An arginine on a helix of the target lay at the centre of this binding site, within reach of all three complementarity-determining regions (CDRs) of a designed nanobody. The target was a DUF1064 domain-containing protein from Bacteroidota.

Target sequence: MTYNKKYFSNKRTNKFNAKKTEYNGRYYDSILEANYAEQLDWRIKAGEIKEVIPQYKISIDVDSVHIANYYMDFKVILSDGTIEMHEVKGMETPLWRMKWRLSIALNPDWKFVLIK

Starting nanobody sequence: EVQLVESGGGLVQPGGSLRLSCAASGVTSSIVVTGWFRQAPGKGREFVATHIDLGGSERTNYADSVKGRFTISRDNAGNSVYLQMNSLRAEDTAVYYCLFKGESSGDIIVVYNYWGQGTQVTVSS

Structure prediction before any mutation:
């Protein structure tokens, strides 16, 4: 599957870097995230994606100890049942990287995609 | 193309030891997770052990059923992962699969899952 970078053009229209953007009745943390949500909707219409769940909570539990929650920007369920976790990331922090890597390790059957 | 070659399986008596190896070739991505899974006949695939690169630190994690008996390790180059299995029991009988997860480079990072072909471990008198 090929991802089109041009679809994610970023426009700064206000003084704030974290301005929320509305798309299809939902608010997203950035223009990039909103544009990606629109791209996913097109892929639903094309029959590639069965369902998209925004802000999907992953509970990170290691040895029965709750470490953290990670809110993935999109859980994507493909028409063939494949589960993909998609993150549109504007800033990478050490805490985020830990959550990202732990989620990948703890969920071996999921595919992960990061859009920078 | 990435290839994972597993070795070290076989037949062993209860209480014995085996060391599984998994060597990756053709890797062009940054390997951030390695691990071992197993599947006994008629059962689903079960997590055994994982080694996680957290970006400046690392973590190993084990299924409760193998803690204290199994040890995962990774070589310095990061292209091989090992599972030392001690005090083996009949319930450890399974096909063991290695897993490598790699992050691609660029503006879109895809995490690829690479699975080995499996190696049989049989614990029997």
């Amino acid at each position: 599957m090929t991802y089109n970078k041009k679809y994610f053009s970023n426009k700064r229209t206000n003084k704030f870097n974290a301005k929320k953007t509305e798309y299809n009745g939902r608010y997203y943390d950035s223009i990039l995230e909103a544009n990606y949500a629109e791209q996913l909707d097109w892929r639903i219409k094309a029959g590639e994606i069965k369902e998209v769940i925004p802000q999907y909570k992953i509970s990170i539990d290691v040895d029965s100890v709750h470490i953290a929650n990670y809110y993935m920007d999109f859980k994507v369920i493909l028409s063939d049942g494949t589960i993909e976790m998609h993150e549109v990331k504007g800033m990478e922090t050490p805490l985020w990287r830990m959550k990202w890597r732990l989620s990948i390790a703890l969920n071996p059957d999921w595919k992960f995609v990061l859009i920078k | 193309e990435v290839q994972l070659v597993e070795s070290g399986g076989g037949l062993v008596q209860p209480g014995g030891s085996l060391r599984l190896s998994c060597a990756a070739s053709g890797v062009t991505s940054s390997i951030v997770v390695t691990g071992w899974f197993r599947q006994a006949p008629g059962k689903g695939r079960e997590f055994v052990a994982t080694h996680i690169d957290l970006g400046g630190s690392e973590r190993t994690n084990y299924a409760d059923s193998v803690k204290g008996r199994f040890t995962i390790s990774r070589d310095n180059a990061g292209n091989s992962v090992y599972l030392q299995m001690n005090s083996l029991r009949a319930e450890d009988t399974a096909v063991y699969y290695c897993l490598f997860k790699g992050e691609s480079s660029g503006d879109i990072i895809v995490v690829y899952n690479y699975w080995g072909q499996g190696t049989q471990v049989t614990v029997s008198s």

All structures were computed, and changes in binding reflect how a structure prediction model rated each variant's interface, not measurements. Residues are numbered sequentially along each chain rather than by an antibody scheme.

In the starting model, that arginine, target Arg101, formed salt bridges with binder Asp53 and Glu103 and lay against binder Val32 and Ile52. CDR3 ran alongside a target strand, with binder Asp107, Ile109 and Val111 making backbone hydrogen bonds to target Lys116, Leu114 and Phe112, respectively. Each trial was made from, and compared with, the best design up to that point, termed the parent sequence.

## Trial 1: positions 32 and 53

The predicted interaction between the target and the variant carrying valine 32 to proline and aspartate 53 to tryptophan suffered greatly. In the parent sequence, Val32 rested against target Arg101, while Asp53 held it through a salt bridge and a backbone hydrogen bond. The variant could not be placed reliably on the target. Tryptophan cannot form that salt bridge and proline restricts the backbone, so either substitution may have been responsible.

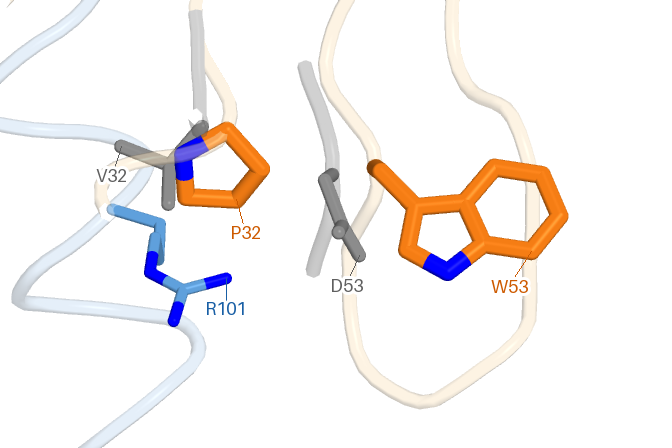
Valine 32 to proline and aspartate 53 to tryptophan near target Arg101, overlaid on the parent pose, with old side chains gray, new ones orange and the target blue. Dashes in these pictures mark polar contacts in a single prediction; only those that persist from model to model count as bonds in the text.

## Trial 2: positions 55 and 59

Against the target, glycine 55 to aspartate with arginine 59 to lysine made for a far worse predicted binder. Binder Gly55 had only grazed target Arg101, as binder Arg59 had target Val62 and Leu102. No dependable binding mode emerged. Such light contacts hardly explain the loss, although CDR2 may have needed the backbone freedom of glycine.

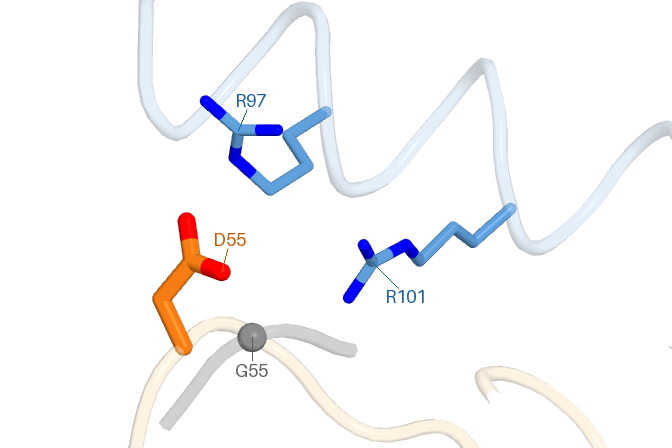
Glycine 55 to aspartate, with target Arg97 and Arg101.

## Trial 3: position 53

With aspartate 53 to glutamate, the binder was predicted to hold the target more firmly. Glu53 kept the backbone hydrogen bond to target Arg101 but lost the salt bridge. Binder Val33 gained contact with that arginine, and binder framework residue Phe47 with target Val62 and Leu106. Meanwhile, binder Ile52, Leu54 and Lys67 lost their respective contacts with target Ala105, Leu102 and Asp63. The longer side chain may have shifted the nanobody, trading charge pairing for packing elsewhere. This variant became the parent sequence.

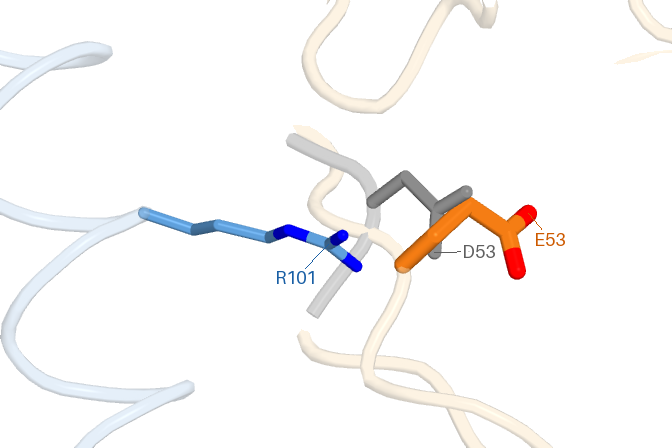
Aspartate 53 to glutamate, with target Arg101.

## Trial 4: positions 29 and 32

As for serine 29 to phenylalanine with valine 32 to isoleucine, the nanobody ended up binding far worse in the prediction. Binder Ser29 had made no consistent contact, whereas Val32 had touched target Arg101. The variant's position on the target was uncertain. Both substitutions added bulk to CDR1, which might have crowded the arginine or reshaped the loop.

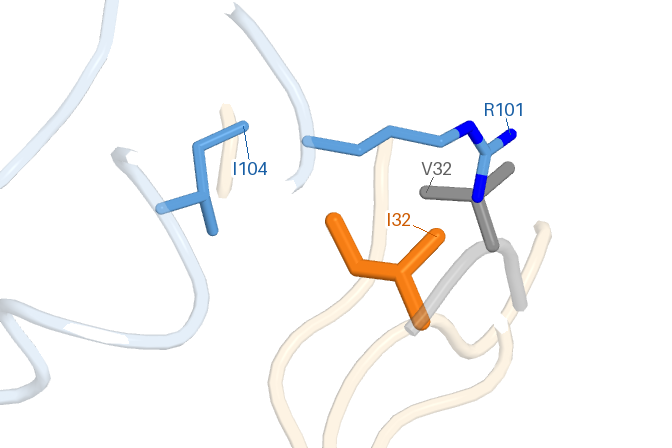
Valine 32 to isoleucine, with target Arg101 and Ile104.

## Trial 5: positions 54 and 108

Leucine 54 to tryptophan with isoleucine 108 to phenylalanine rendered the modelled binder far less potent. Binder Leu54 had nestled against Arg97 and Met98 on the target helix, and binder Ile108 had brushed Val113 and Leu114 on the target strand. No convincing complex was obtained. Rigid aromatic rings may have fitted poorly at one or both positions.

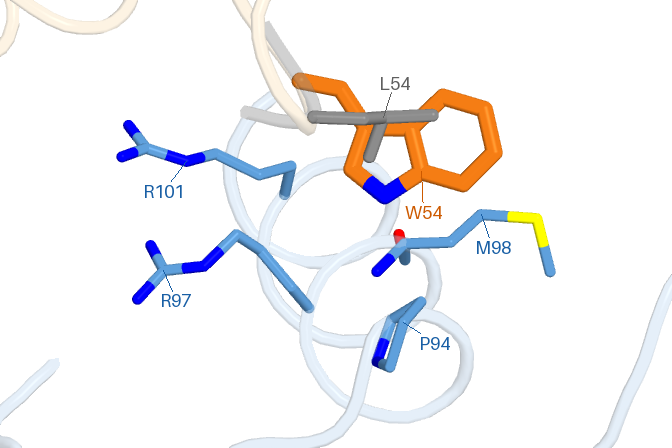
Leucine 54 to tryptophan, with target Pro94, Arg97, Met98 and Arg101.

## Trial 6: positions 52 and 107

With isoleucine 52 to glutamate and aspartate 107 to glutamine, predicted binding went down sharply. Binder Ile52 had lain against target Arg101 and Leu102, and binder Asp107 had paired through its backbone with target Lys116. The new contacts could not be established. Since glutamine can make the same backbone bond, a charge at the packed position 52 was a plausible cause, though it was not tested alone.

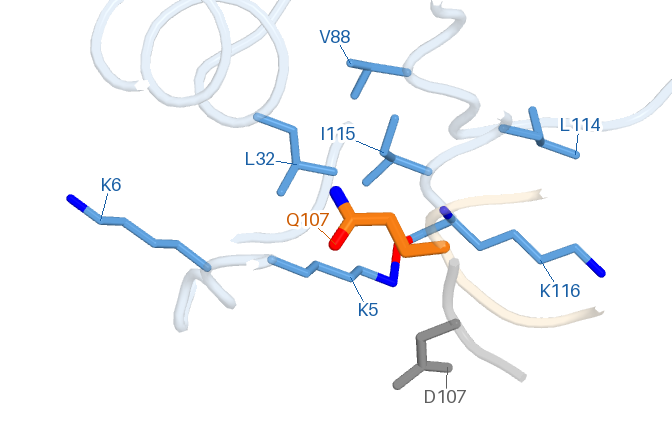
Aspartate 107 to glutamate, overlaid on the parent pose, with target residues including Lys5, Lys6 and Lys116.

## Trial 7: positions 54 and 99

The computed interaction between the target and the variant carrying leucine 54 to phenylalanine and leucine 99 to phenylalanine suffered badly. Binder residue 54 moved from target Arg97 and Met98 to Met98, Arg101 and Leu102, while binder residue 99 went from grazing target Pro108 to resting against it.

Binder Ile52 and Lys67 recovered the contacts lost in trial 3, and binder Lys101 gained a hydrogen bond to the backbone of target Pro108. However, the contacts that binder Val33 and Phe47 had gained in that trial disappeared. This mixed exchange did not clearly account for so large a decline.

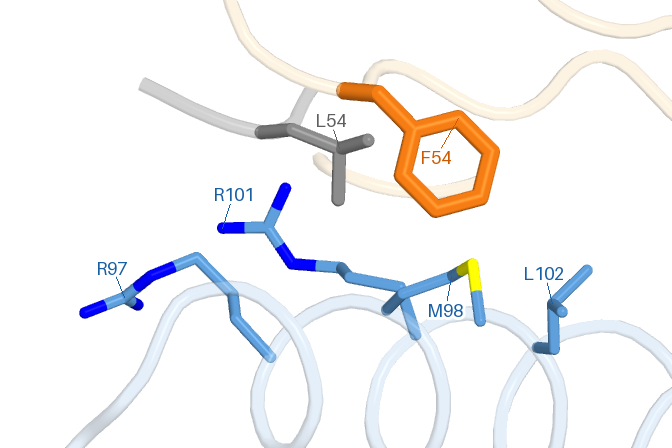
Leucine 54 to phenylalanine, with target Arg97, Met98, Arg101 and Leu102.

## Trial 8: positions 59 and 109

Against the target, arginine 59 to leucine with isoleucine 109 to threonine made for a much poorer binder in the model. Binder Arg59 had leaned on target Met98 and Leu102. Binder Ile109 had paired with the backbone of target Leu114 and packed against both it and Lys116. The variant found no well-defined pose. Either the shorter, uncharged residue at 59 or a hydroxyl group beside the target leucine could have been unfavorable.

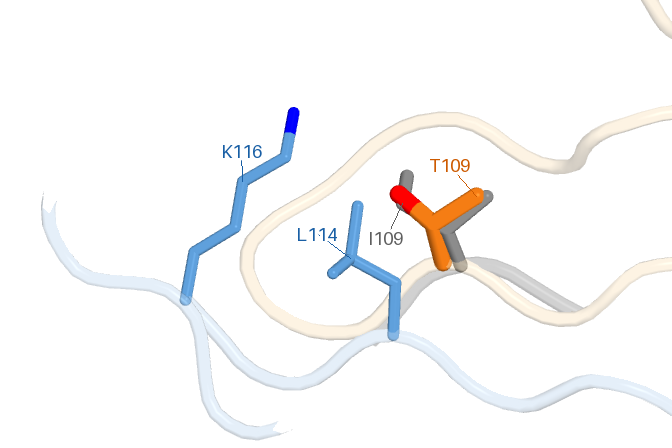
Isoleucine 109 to threonine, with target Leu114 and Lys116.

## Trial 9: positions 103 and 108

With glutamate 103 to arginine and isoleucine 108 to phenylalanine, the binder was expected to hold the target far less firmly. Binder Glu103 had formed a hydrogen bond with target Trp100 and a salt bridge with target Arg101, while binder Ile108 had skimmed the strand. No reliable complex resulted. Repulsion between arginines was a reasonable explanation, but binder Phe108 had also accompanied the decline in trial 5.

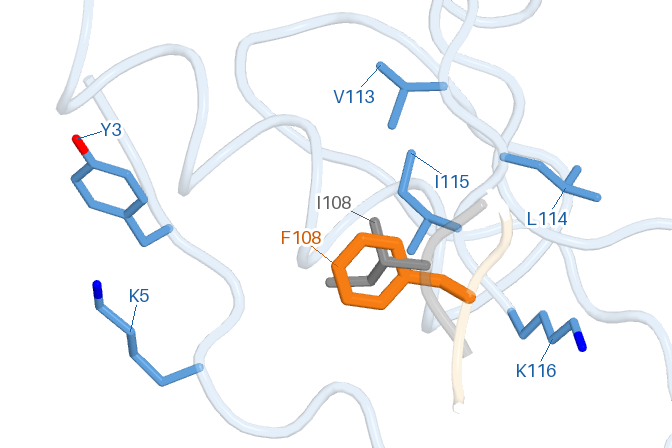
Isoleucine 108 to phenylalanine, with target Tyr3, Lys5 and Val113 through Lys116.

## Trial 10: positions 52 and 108

As for isoleucine 52 to leucine with isoleucine 108 to glutamate, modelled binding ended up far weaker. The variant's placement was too doubtful to show what became of the packing of binder residue 52 against target Arg101 and Leu102. That fit may have depended on isoleucine's branching, or glutamate may have suited the strand-like stretch of CDR3 less well.

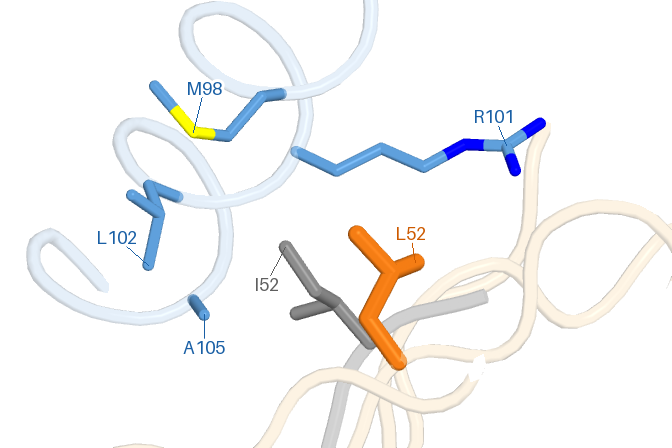
Isoleucine 52 to leucine, overlaid on the parent pose, with target Met98, Arg101, Leu102 and Ala105.

## Trial 11: positions 52 and 101

Isoleucine 52 to tryptophan with lysine 101 to tyrosine rendered the nanobody much less potent in the prediction. Binder Lys101 had lain along target Ile104 and donated a hydrogen bond to its backbone, while binder Ile52 had met the same helix. No trustworthy pose was found. Tyrosine may have been unable to reproduce lysine's dual role, and tryptophan may have been too large.

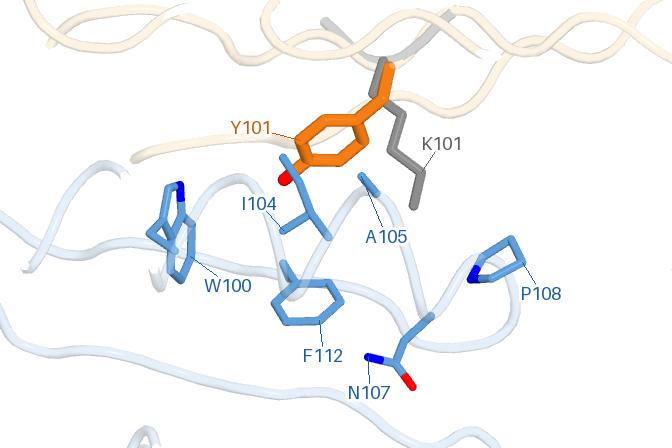
Lysine 101 to tyrosine, overlaid on the parent pose, with target residues including Ile104, Asn107 and Pro108.

## Trial 12: positions 32 and 108

After valine 32 to aspartate and isoleucine 108 to tyrosine, computed binding fell steeply. Binder Val32 had contacted target Arg101, and binder Ile108 had lightly touched target Val113 and Leu114. The variant's contacts remained unresolved. An acid near an arginine needs suitable geometry to pair with it, so aspartate may simply have removed useful packing. The aromatic ring at 108 could also have contributed.

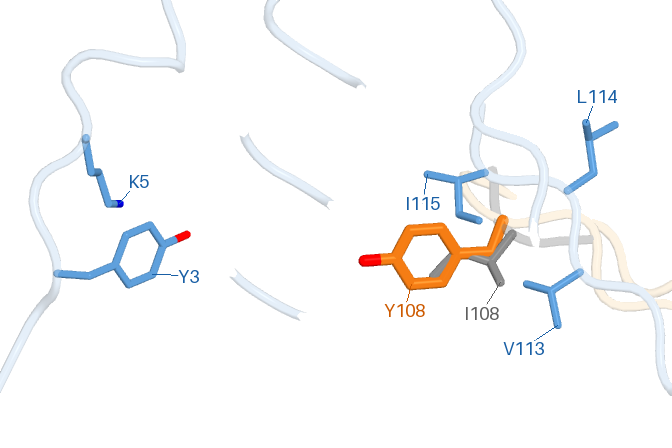
Isoleucine 108 to tyrosine, with target Tyr3, Lys5 and Val113 through Ile115.

## Trial 13: positions 53 and 102

The predicted interaction between the target and the variant carrying glutamate 53 to aspartate and glycine 102 to valine benefited greatly. Binder Asp53 regained its salt bridge with target Arg101, and the other contact changes of trial 3 were reversed. Binder residue 102 made no consistent target contact before or after.

This variant differed from the starting design only by Val102, yet surpassed a design that had itself improved on the start. The gain over the start therefore belonged to valine. The contacts did not explain it, but replacing a flexible glycine may have steadied CDR3. The variant became the parent sequence.

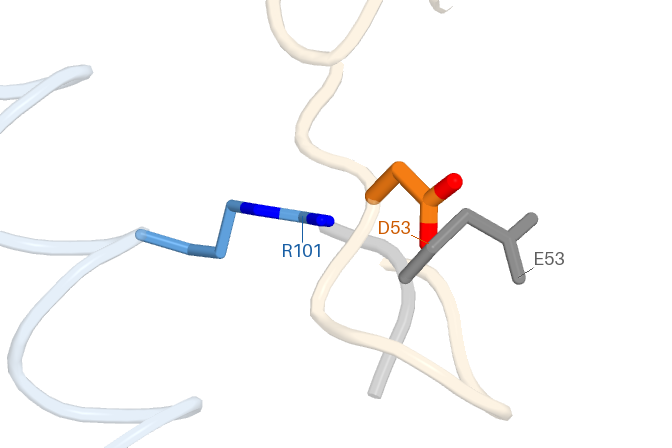
Glutamate 53 to aspartate, with target Arg101.

## Trial 14: positions 55 and 106

Against the target, glycine 55 to threonine with glycine 106 to serine made for a far weaker predicted binder. These glycines had made only glancing contact with target Arg101 and Lys116, respectively, and the variant could not be positioned with confidence. As in trial 2, the cause may have been loop geometry rather than a lost contact.

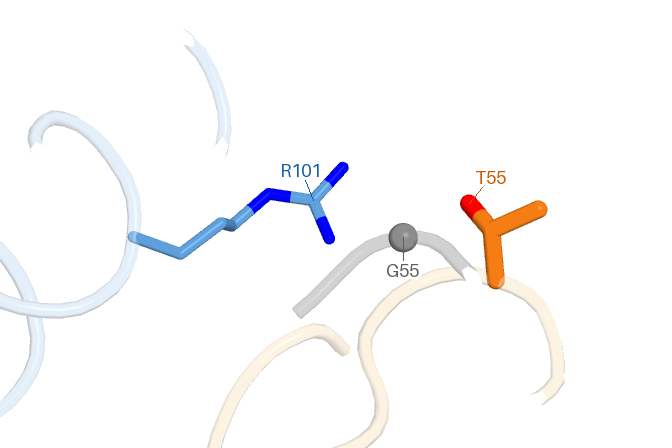
Glycine 55 to threonine, overlaid on the parent pose, with target Arg101.

## Trial 15: positions 34 and 109

With threonine 34 to serine and isoleucine 109 to valine, the modelled binder held the target more firmly. Neither residue at binder position 34 steadily contacted the target. Binder Val109 kept the backbone bond and packing with target Leu114 but no longer lay against Lys116. Binder Glu103 gained a salt bridge with target Arg97, while binder Ile108 lost contact with target Tyr3 and Asn4. A small adjustment of CDR3 may have helped, but neither substitution could be credited alone. Both entered the parent sequence.

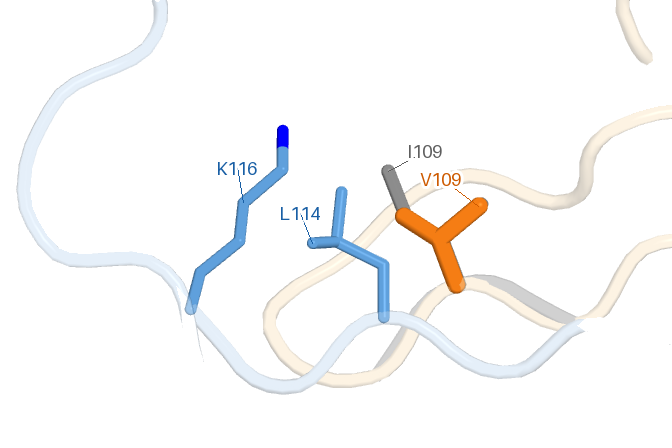
Isoleucine 109 to valine, with target Leu114 and Lys116.

## Trial 16: position 99

As for leucine 99 to phenylalanine, the nanobody ended up with far worse predicted binding. Binder Leu99 had just reached target Pro108, whereas Phe99 made no lasting contact. Binder Leu54 gained packing against target Met98, but binder Lys101 lost its hydrogen bonds to the backbone of target Ile104 and Asn107. The ring may have disturbed the base of CDR3, and could also have contributed to the decline in trial 7, although the contacts changed differently there. The substitution was not retained.

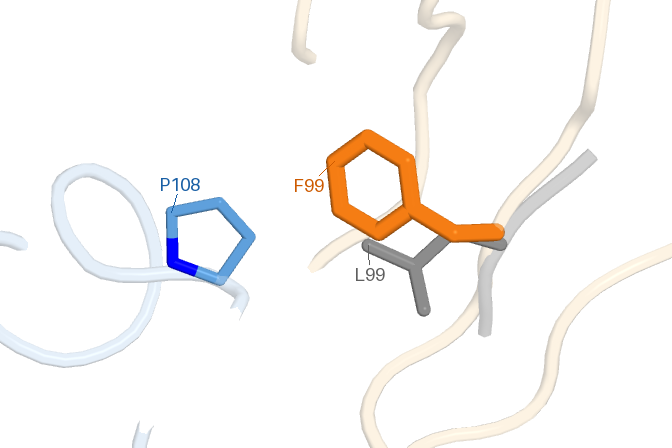
Leucine 99 to phenylalanine, with target Pro108.

## Final design and target preferences

The best design was that of trial 15, which had a confidently modelled interface and was predicted to bind far better than the start. It carried threonine 34 to serine, glycine 102 to valine and isoleucine 109 to valine.

Final nanobody sequence: EVQLVESGGGLVQPGGSLRLSCAASGVTSSIVVSGWFRQAPGKGREFVATHIDLGGSERTNYADSVKGRFTISRDNAGNSVYLQMNSLRAEDTAVYYCLFKVESSGDIVVVYNYWGQGTQVTVSS

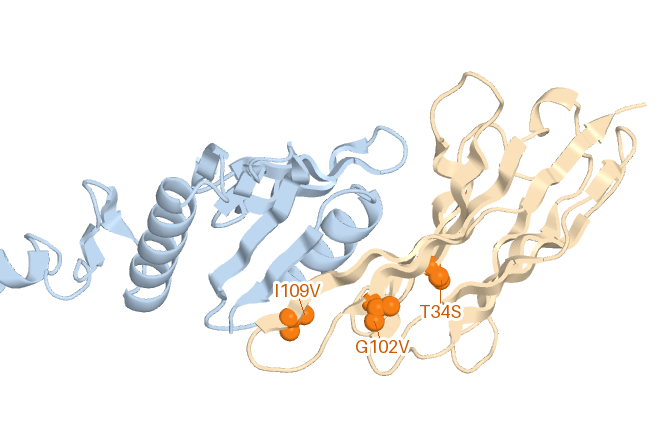
The whole final complex, with the target pale blue, the binder pale orange and side chains differing from the start as orange spheres.

The predictions favored surrounding target Arg101 with acidic and aliphatic side chains. Binder Asp53 and Glu103 supplied the charges, with Glu103 also reaching target Arg97 and Trp100, and glutamate was acceptable at 53 as well. Binder Val32, Val33, Ile52 and Leu54 covered the helix, while binder Arg59 and Lys67 paired with target Asp63.

They also favored an extended CDR3, with binder residues 107, 109 and 111 bonded to the target backbone and compact hydrophobic side chains at 109 and 111. Binder Lys101 and Asn113 offered hydrogen bonds to the target backbone at and beyond the end of the helix. Valine was preferred to glycine at binder position 102 despite making no steady contact.

The clearest substitution to avoid was phenylalanine at binder position 99. The predictions also disfavored variants that placed aromatic rings at binder positions 52, 53, 54, 101 or 108, reversed the charge at 103, or replaced Val32, Ile52 or Gly55, although each of these was tested only alongside another substitution.